# Swapping residues in a nanobody against a Caulobacter DUF2147 protein

The starting design is a 115-residue nanobody with no reliably modelled position on its target, a DUF2147 domain-containing protein from Caulobacter. All structures and outcomes here come from a structural model, so they are plausible predictions that no experiment has checked.

Target: METPMLALLLAVSLQAAAPLAGDWVVDLSAKPDQPYFKGMSLRLEADGRVTGSFYDSEIQAGRWKTSKGRTCASFRTTDGQGPYHTSVCQVAEGLEGQTWAEHRNFVFIWRAKPATEADRKAKWW

Starting nanobody: EVQLVESGGGLVQTGDSLRLSCAASGSNLRISISAWFRQAPGKQRELVARVFSSGSTYYADFAKVRFTISRDTAKQTVYLQMSSLRPEDTAVYYCAVKAGRKEYWGQGTQVTVSS

Predicted starting complex, target first:
């Protein structure tokens, strides 16, 4: 009697990279034990504009481009005291970006993951 | 300081329209975002819509077709026009704003939609 071999089929899921547009949770934590997250919403217009919000502030002067296999955006926001300038690119696991707080002489370097439905419902962004 | 006063809630029938208003007092704030949230009994508070100082808007999926957020900058007032109301829209509706790094919340206004 032959013993049937159990064939384990591994489903390989081919996932397209997440688009730059959409809702994101940005990890601004300075230390692993001090989590600090902020929402970002990006809408990419066909004419190269970026609209939306980051850090509870409207995106201004936003532009996006796909070049050399990368899709990136640059934009400005404000906290009412001065400008913040952001550059962000699509990467395999989400977004990677940095924000230059010109009036504070500081830079934030961060990553972002797609927002879940729970993120959208539990936090107003 | 800043206080938010909601008005316009009440009891309505399925299919009715209702306009919620939220007036901000303390006029020296630079408001960057105004929003409406809702909370049904036993559920988490959820975003309905928000509007930025530029006039750009965002809507939750359930609100995209039936609800419109707008604001009157001169009156420092934000509105939620709700149309084609359904029993599942029954909730306390909260106005909220962001100014700088501070967020401010109203006390809420009850909307009840009967069958």
């Amino acid at each position: 009697m032959e013993t049937p071999m159990l064939a384990l089929l591994l489903a390989v899921s081919l996932q397209a990279a997440a688009p730059l547009a959409g809702d994101w949770v940005v990890d601004l934590s300075a230390k692993p034990d001090q989590p600090y997250f902020k929402g970002m919403s990006l809408r990419l217009e066909a004419d190269g504009r970026v609209t939306g919000s980051f850090y509870d502030s409207e995106i201004q002067a936003g532009r996006w481009k796909t070049s050399k296999g990368r899709t990136c955006a640059s934009f400005r926001t404000t906290d009412g005291q001065g400008p913040y300038h952001t550059s962000v690119c699509q990467v395999a696991e989400g977004l990677e970006g940095q924000t230059w707080a010109e009036h504070r002489n500081f830079v934030f370097i961060w990553r972002a993951k797609p927002a879940t439905e729970a993120d959208r419902k539990a936090k107003w962004w | 300081e800043v206080q938010l006063v909601e008005s316009g809630g009440g009891l309505v029938q399925t299919g009715d329209s209702l306009r919620l208003s939220c007036a901000a007092s303390g006029s020296n704030l630079r408001i960057s975002i105004s929003a409406w949230f809702r909370q049904a009994p036993g559920k988490q508070r959820e975003l309905v819509a928000r509007v930025f100082s530029s006039g750009s808007t965002y809507y939750a999926d359930f609100a995209k077709v039936r609800f419109t957020i707008s604001r009157d900058t001169a009156k420092q007032t934000v509105y939620l026009q709700m149309s084609s109301l359904r029993p599942e829209d029954t909730a306390v509706y909260y106005c909220a704003v962001k100014a700088g790094r501070k967020e401010y919340w109203g006390q809420g206004t009850q909307v009840t939609v009967s069958s």

Residues are numbered sequentially along each chain, without an antibody numbering scheme. Each variant is built from and compared with the incumbent, the best design so far.

## 1. Positions 100 and 103

Q: What do G to S at position 100 and E to Y at position 103 do? Neither CDR3 residue has known contacts yet.

A: The pair is expected to hurt. The nanobody still finds no dependable placement, so contacts cannot explain why.

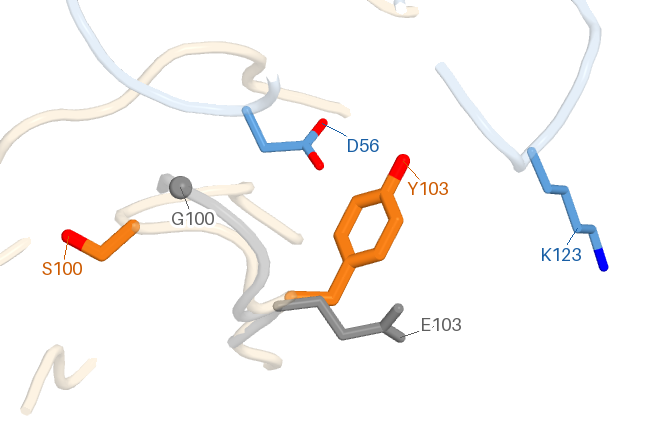
G100S and E103Y near target D56 and K123, with the old binder laid onto the new pose (old side chains gray, new orange, target blue). The close-ups each come from a single predicted structure, whose polar contacts are dashed; the text goes by what most predictions agree on, which may be fewer bonds.

## 2. Position 101

Q: What about R to G at position 101, another CDR3 residue with no established partner?

A: This is predicted to stabilize the complex greatly, and the variant becomes the incumbent. G101 hydrogen-bonds through its backbone to target S57 and the backbone of target D56. Glycine's small size and flexibility probably let CDR3 lie close against that loop.

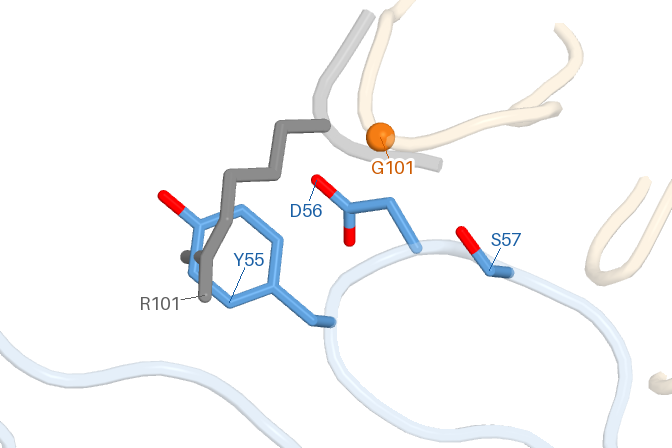
R101G near target Y55, D56 and S57, with the old binder laid onto the new pose.

## 3. Positions 32 and 52

Q: How do S to G at position 32 and F to R at position 52 fare? In CDR1, S32 hydrogen-bonds to the target's D56 backbone and rests against its S57 and E58. In CDR2, F52 lies against target S41 and W125.

A: Little change is predicted, and the incumbent stays. The pose shifts: G32 bonds backbone to backbone with target D56, while R52 meets target W125 and hydrogen-bonds to target S53 and the G39 backbone. Binder I33, A35 and F37 leave target W124, perhaps cancelling the gains.

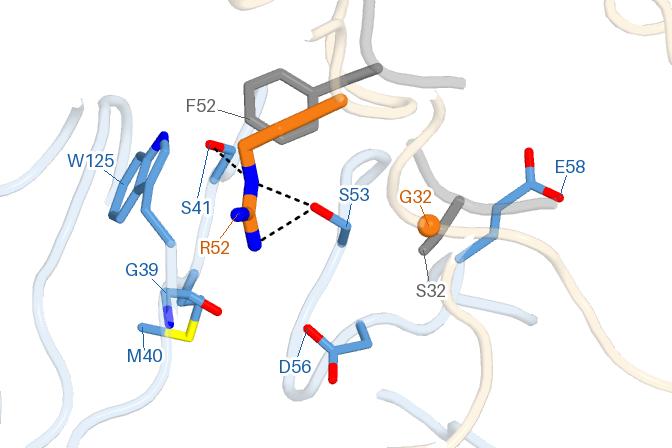
S32G and F52R near target G39, S41, S53, D56, E58 and W125.

## 4. Positions 53 and 101

Q: What follows from S to A at position 53 and G to S at position 101? Binder S53, in CDR2, grazes target G52 and E58, while G101 bonds to target D56 and S57.

A: The variant is expected to hurt. A53 rests against target G52, but S101 loses glycine's bonds and only brushes target D79. The salt bridge from binder R30 to target E58 also goes. Position 101 may have no room for a side chain, though either swap could be responsible.

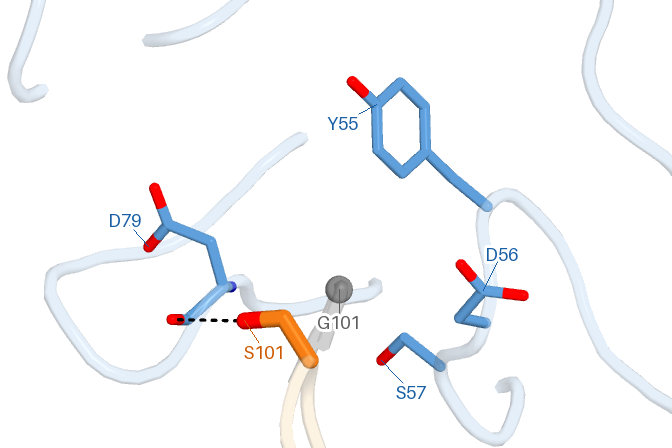
G101S near target Y55, D56, S57 and D79.

## 5. Positions 52 and 58

Q: What happens with F to S at position 52 and Y to Q at position 58? F52 contacts target S41 and W125. Y58, also in CDR2, lies along a target helix at R120 and K121 and hydrogen-bonds to its E117.

A: The prediction hardly moves, so the incumbent stays. S52 has no lasting partner, and Q58 only skims target R120 and K121. Apparently neither aromatic ring is essential.

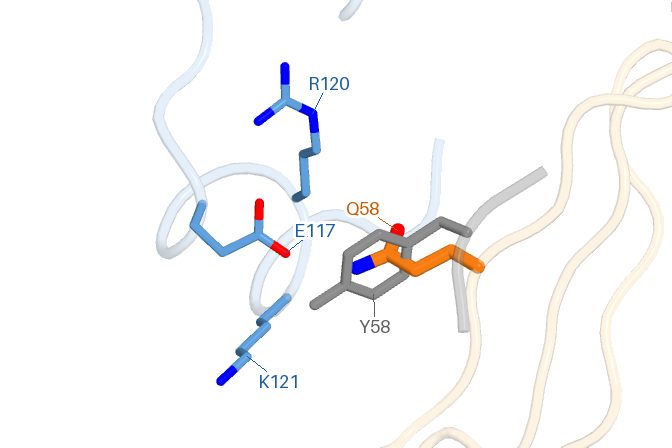
Y58Q near target E117, R120 and K121.

## 6. Positions 50 and 98

Q: What about R to D at position 50 and K to Y at position 98? In CDR2, R50 leans on target W124 and W125. In CDR3, K98 touches target W124, forms a salt bridge with D56 and hydrogen-bonds to the W125 backbone.

A: Together they are predicted to destabilize the complex severely, and the model can no longer place the nanobody reliably. Long, positive side chains probably suit this patch of tryptophans and aspartate, but the two losses cannot be separated.

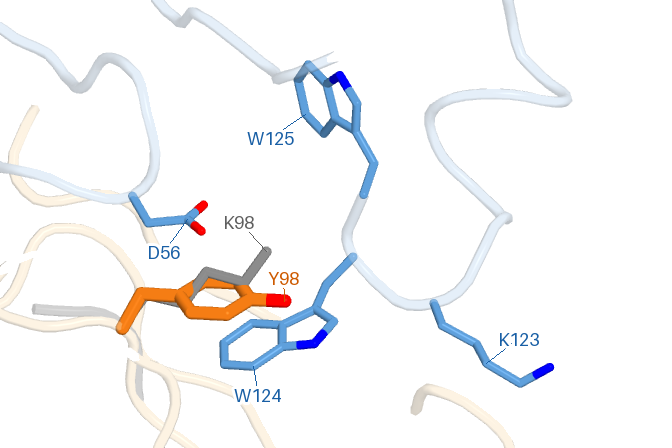
K98Y near target D56, K123, W124 and W125, with the variant laid onto the earlier pose.

## 7. Positions 50 and 101

Q: How do R to E at position 50 and G to Q at position 101 fare? R50 contacts target W124 and W125, and G101 bonds to target D56 and S57.

A: These swaps are expected to hurt. In a shifted pose, E50 forms a salt bridge with target R43 and a hydrogen bond with W124, while Q101 rests on target Y55. The new contacts seemingly fail to repay the loss of glycine's bonds and of CDR1 contacts with target S57 and E58.

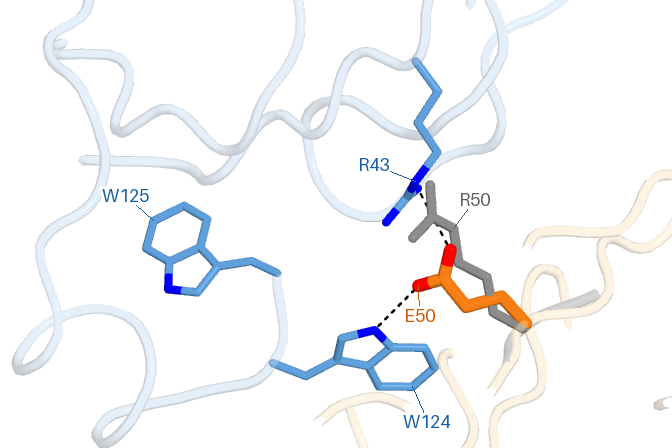
R50E near target R43, W124 and W125, with the old binder laid onto the new pose.

## 8. Position 99

Q: What does A to S at position 99 do? This CDR3 alanine bonds backbone to backbone with target D56.

A: The swap is predicted to destabilize the complex. S99 keeps only faint contact with target D56, and binder R30 loses its salt bridge to target E58. The hydroxyl may nudge the loop out of alignment.

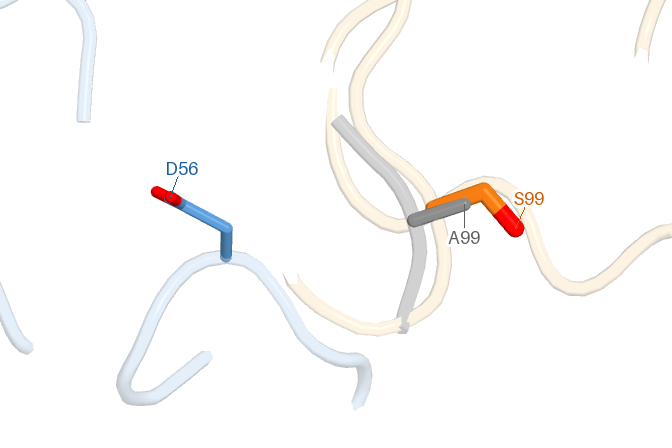
A99S near target D56.

## 9. Position 100

Q: And G to N at position 100, where glycine also bonds to the target's D56 backbone?

A: It is expected to neither help nor hurt, and is not carried forward. N100 keeps the bond and adds contact with target T78, so there seems to be room for a side chain here.

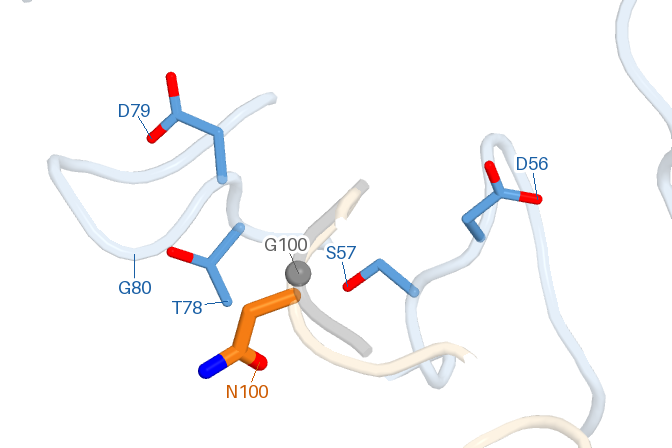
G100N near target D56, S57, T78, D79 and G80.

## 10. Position 96

Q: What comes of A to M at position 96, where CDR3 begins and alanine sits against target W124?

A: Methionine is expected to hurt. It makes no steady contact, and binder I33, A35 and F37 also lose target W124. The longer side chain likely crowds the space the tryptophan occupied.

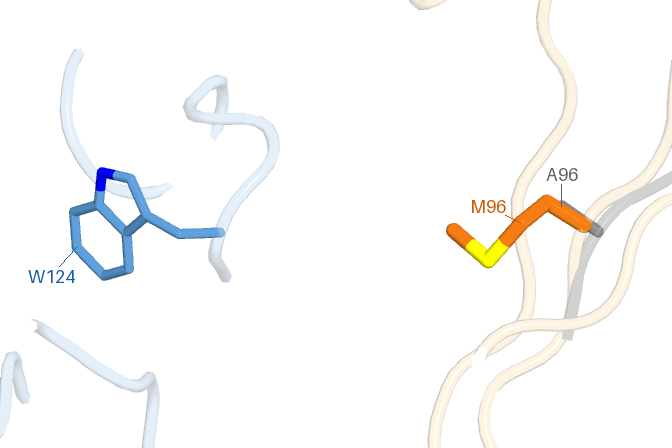
A96M near target W124.

## 11. Positions 54 and 97

Q: What about S to W at position 54 and V to P at position 97? S54, in CDR2, brushes target R43 and T51. V97, in CDR3, brushes target W124.

A: The pair is predicted to destabilize the complex. W54 spreads across target S41, R43, G52 and S53, but P97 has no stable partner, and binder I33, A35 and F37 lose target W124. Proline may distort the strand, or the bulky tryptophan may tilt the nanobody.

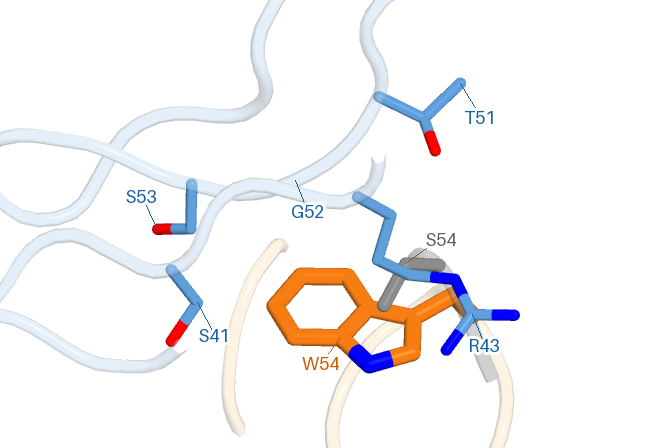
S54W near target S41, R43, T51, G52 and S53.

## 12. Positions 32 and 52

Q: What do S to A at position 32 and F to A at position 52 do? S32 bonds to the target's D56 backbone and touches its S57 and E58, while F52 lies against target S41 and W125.

A: They are expected to help a great deal, and this variant becomes the incumbent. A32 still rests against target S57 and E58, while A52 grazes target S41 and S53. New hydrogen bonds join binder R50 to the target's K123 backbone, binder S53 to its G52 backbone, and binder S54 to its S41, though Y58 loses target E117.

Less bulk may let CDR2 settle closer. Still, serine at 52 brought no gain alongside the swap at 58, so neither smallness nor either alanine alone can take the credit.

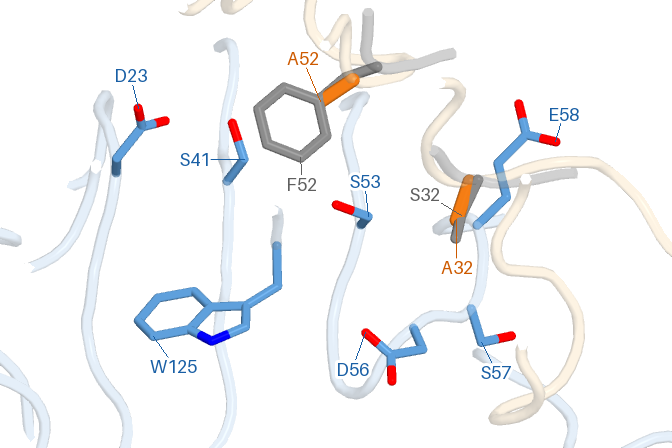
S32A and F52A near target S41, S53, D56, S57, E58 and W125.

## 13. Position 53

Q: How does S to E at position 53 fare? The binder's serine now hydrogen-bonds to the target's G52 backbone and touches its E58.

A: A large destabilization of the complex is predicted. E53 still touches target E58 but loses the hydrogen bond, and binder L47, R50 and S54 each lose a contact. Repulsion between the glutamates is a likely cause.

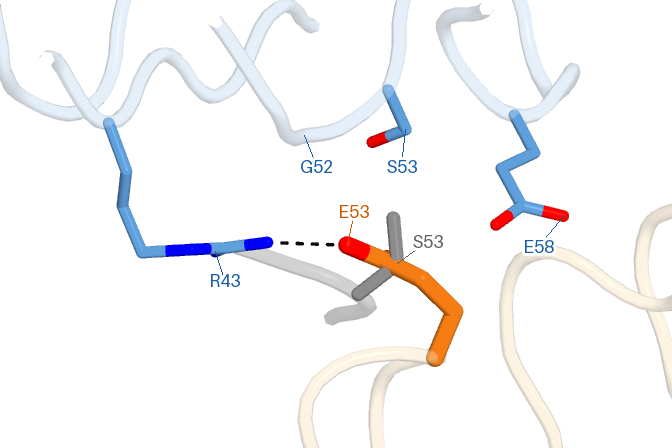
S53E near target R43, G52, S53 and E58.

## 14. Positions 56 and 100

Q: What follows from S to T at position 56 and G to I at position 100? S56, in CDR2, hydrogen-bonds to target D23, and G100 to the target's D56 backbone.

A: The combination is expected to hurt. I100 keeps its bond and reaches target D79 and G80, but T56 loses target D23, and binder S53 loses its bond to target G52. Since asparagine was tolerated at 100, threonine is a suspect, although isoleucine's branching could also matter.

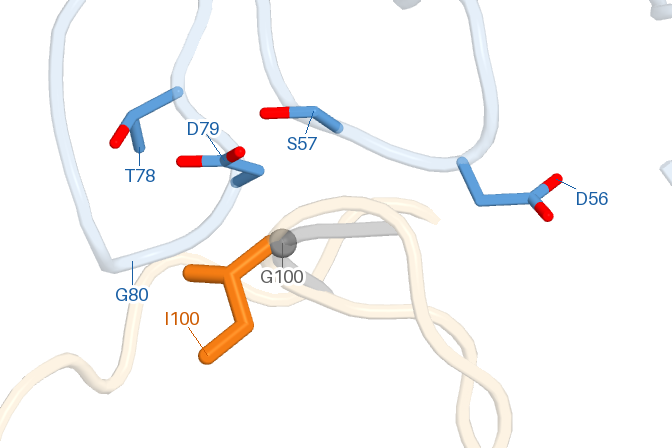
G100I near target D56, S57, T78, D79 and G80.

## 15. Position 34

Q: What about S to A at position 34, a CDR1 residue with no consistent target contact?

A: The predicted effect is neutral, and the incumbent stays. A34 only skims target W124, so this position probably contributes little directly.

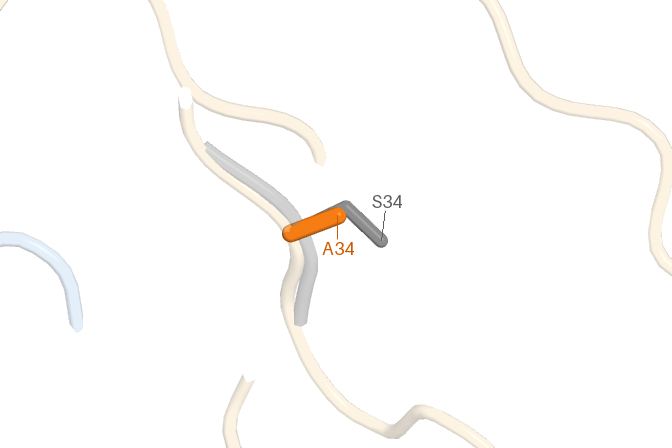
S34A, with no target residue close enough to be drawn.

## 16. Position 99

Q: What does A to S at position 99 do in the present incumbent, where A99 still bonds to the target's D56 backbone?

A: This time it is expected to make little difference, and it is not kept. S99 again loses the bond, while binder R30 gains one to target Q60. The improved CDR2 contacts may cushion the loss.

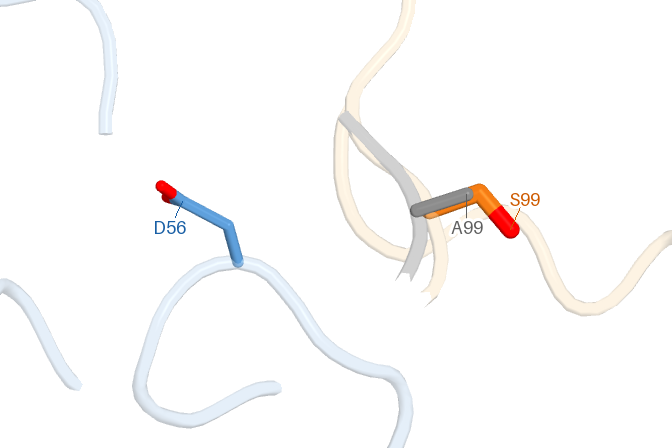
A99S near target D56.

## 17. Position 31

Q: What happens with I to R at position 31, a CDR1 residue that only grazes target E58?

A: Arginine is expected to hurt badly, leaving no trustworthy pose. The contacts do not explain this, but isoleucine may support the shape of CDR1.

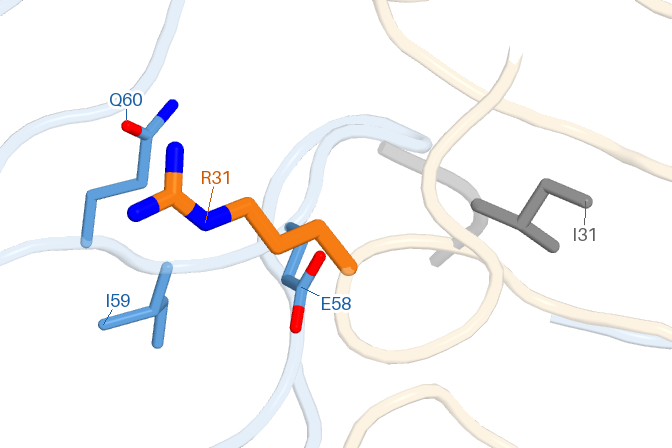
I31R near target E58, I59 and Q60, with the variant laid onto the earlier pose.

## What this target wants

The best design is variant 12, with R to G at position 101, S to A at position 32 and F to A at position 52. It is predicted to form a far more stable complex than the start, with a confidently modelled interface.

Final nanobody: EVQLVESGGGLVQTGDSLRLSCAASGSNLRIAISAWFRQAPGKQRELVARVASSGSTYYADFAKVRFTISRDTAKQTVYLQMSSLRPEDTAVYYCAVKAGGKEYWGQGTQVTVSS

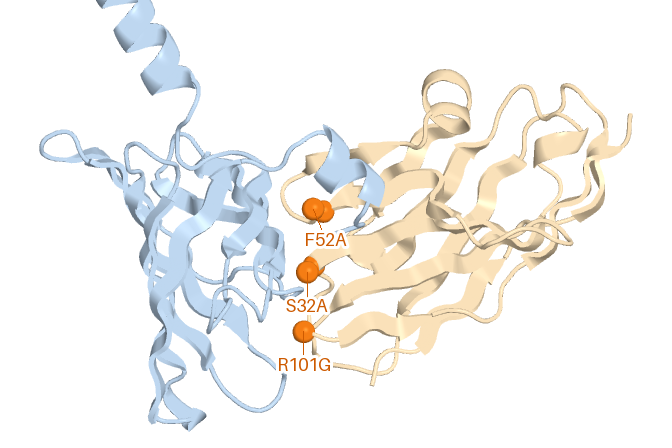
The final complex, with the target pale blue, the binder pale orange and the changed side chains as orange spheres.

The predictions favor a CDR3 that lies close against target D56, with K98 supplying a salt bridge and A99, G100 and G101 supplying backbone hydrogen bonds. Glycine is preferred at 101, while 100 also tolerates asparagine.

They favor a largely nonpolar cradle for target W124, built from binder I33, A35, F37, L47 and a small A96, and edged by the long side chains of R50, K98 and E103. Along the target's strands, they favor serines at binder positions 53, 54 and 56 for hydrogen bonding, together with the alanine pair at 32 and 52.

The changes to avoid, by these predictions, are a negative charge at 53, bulk at 96 and arginine at 31 or 101. Acidic residues at 50 also fared poorly, though only in combination with other swaps.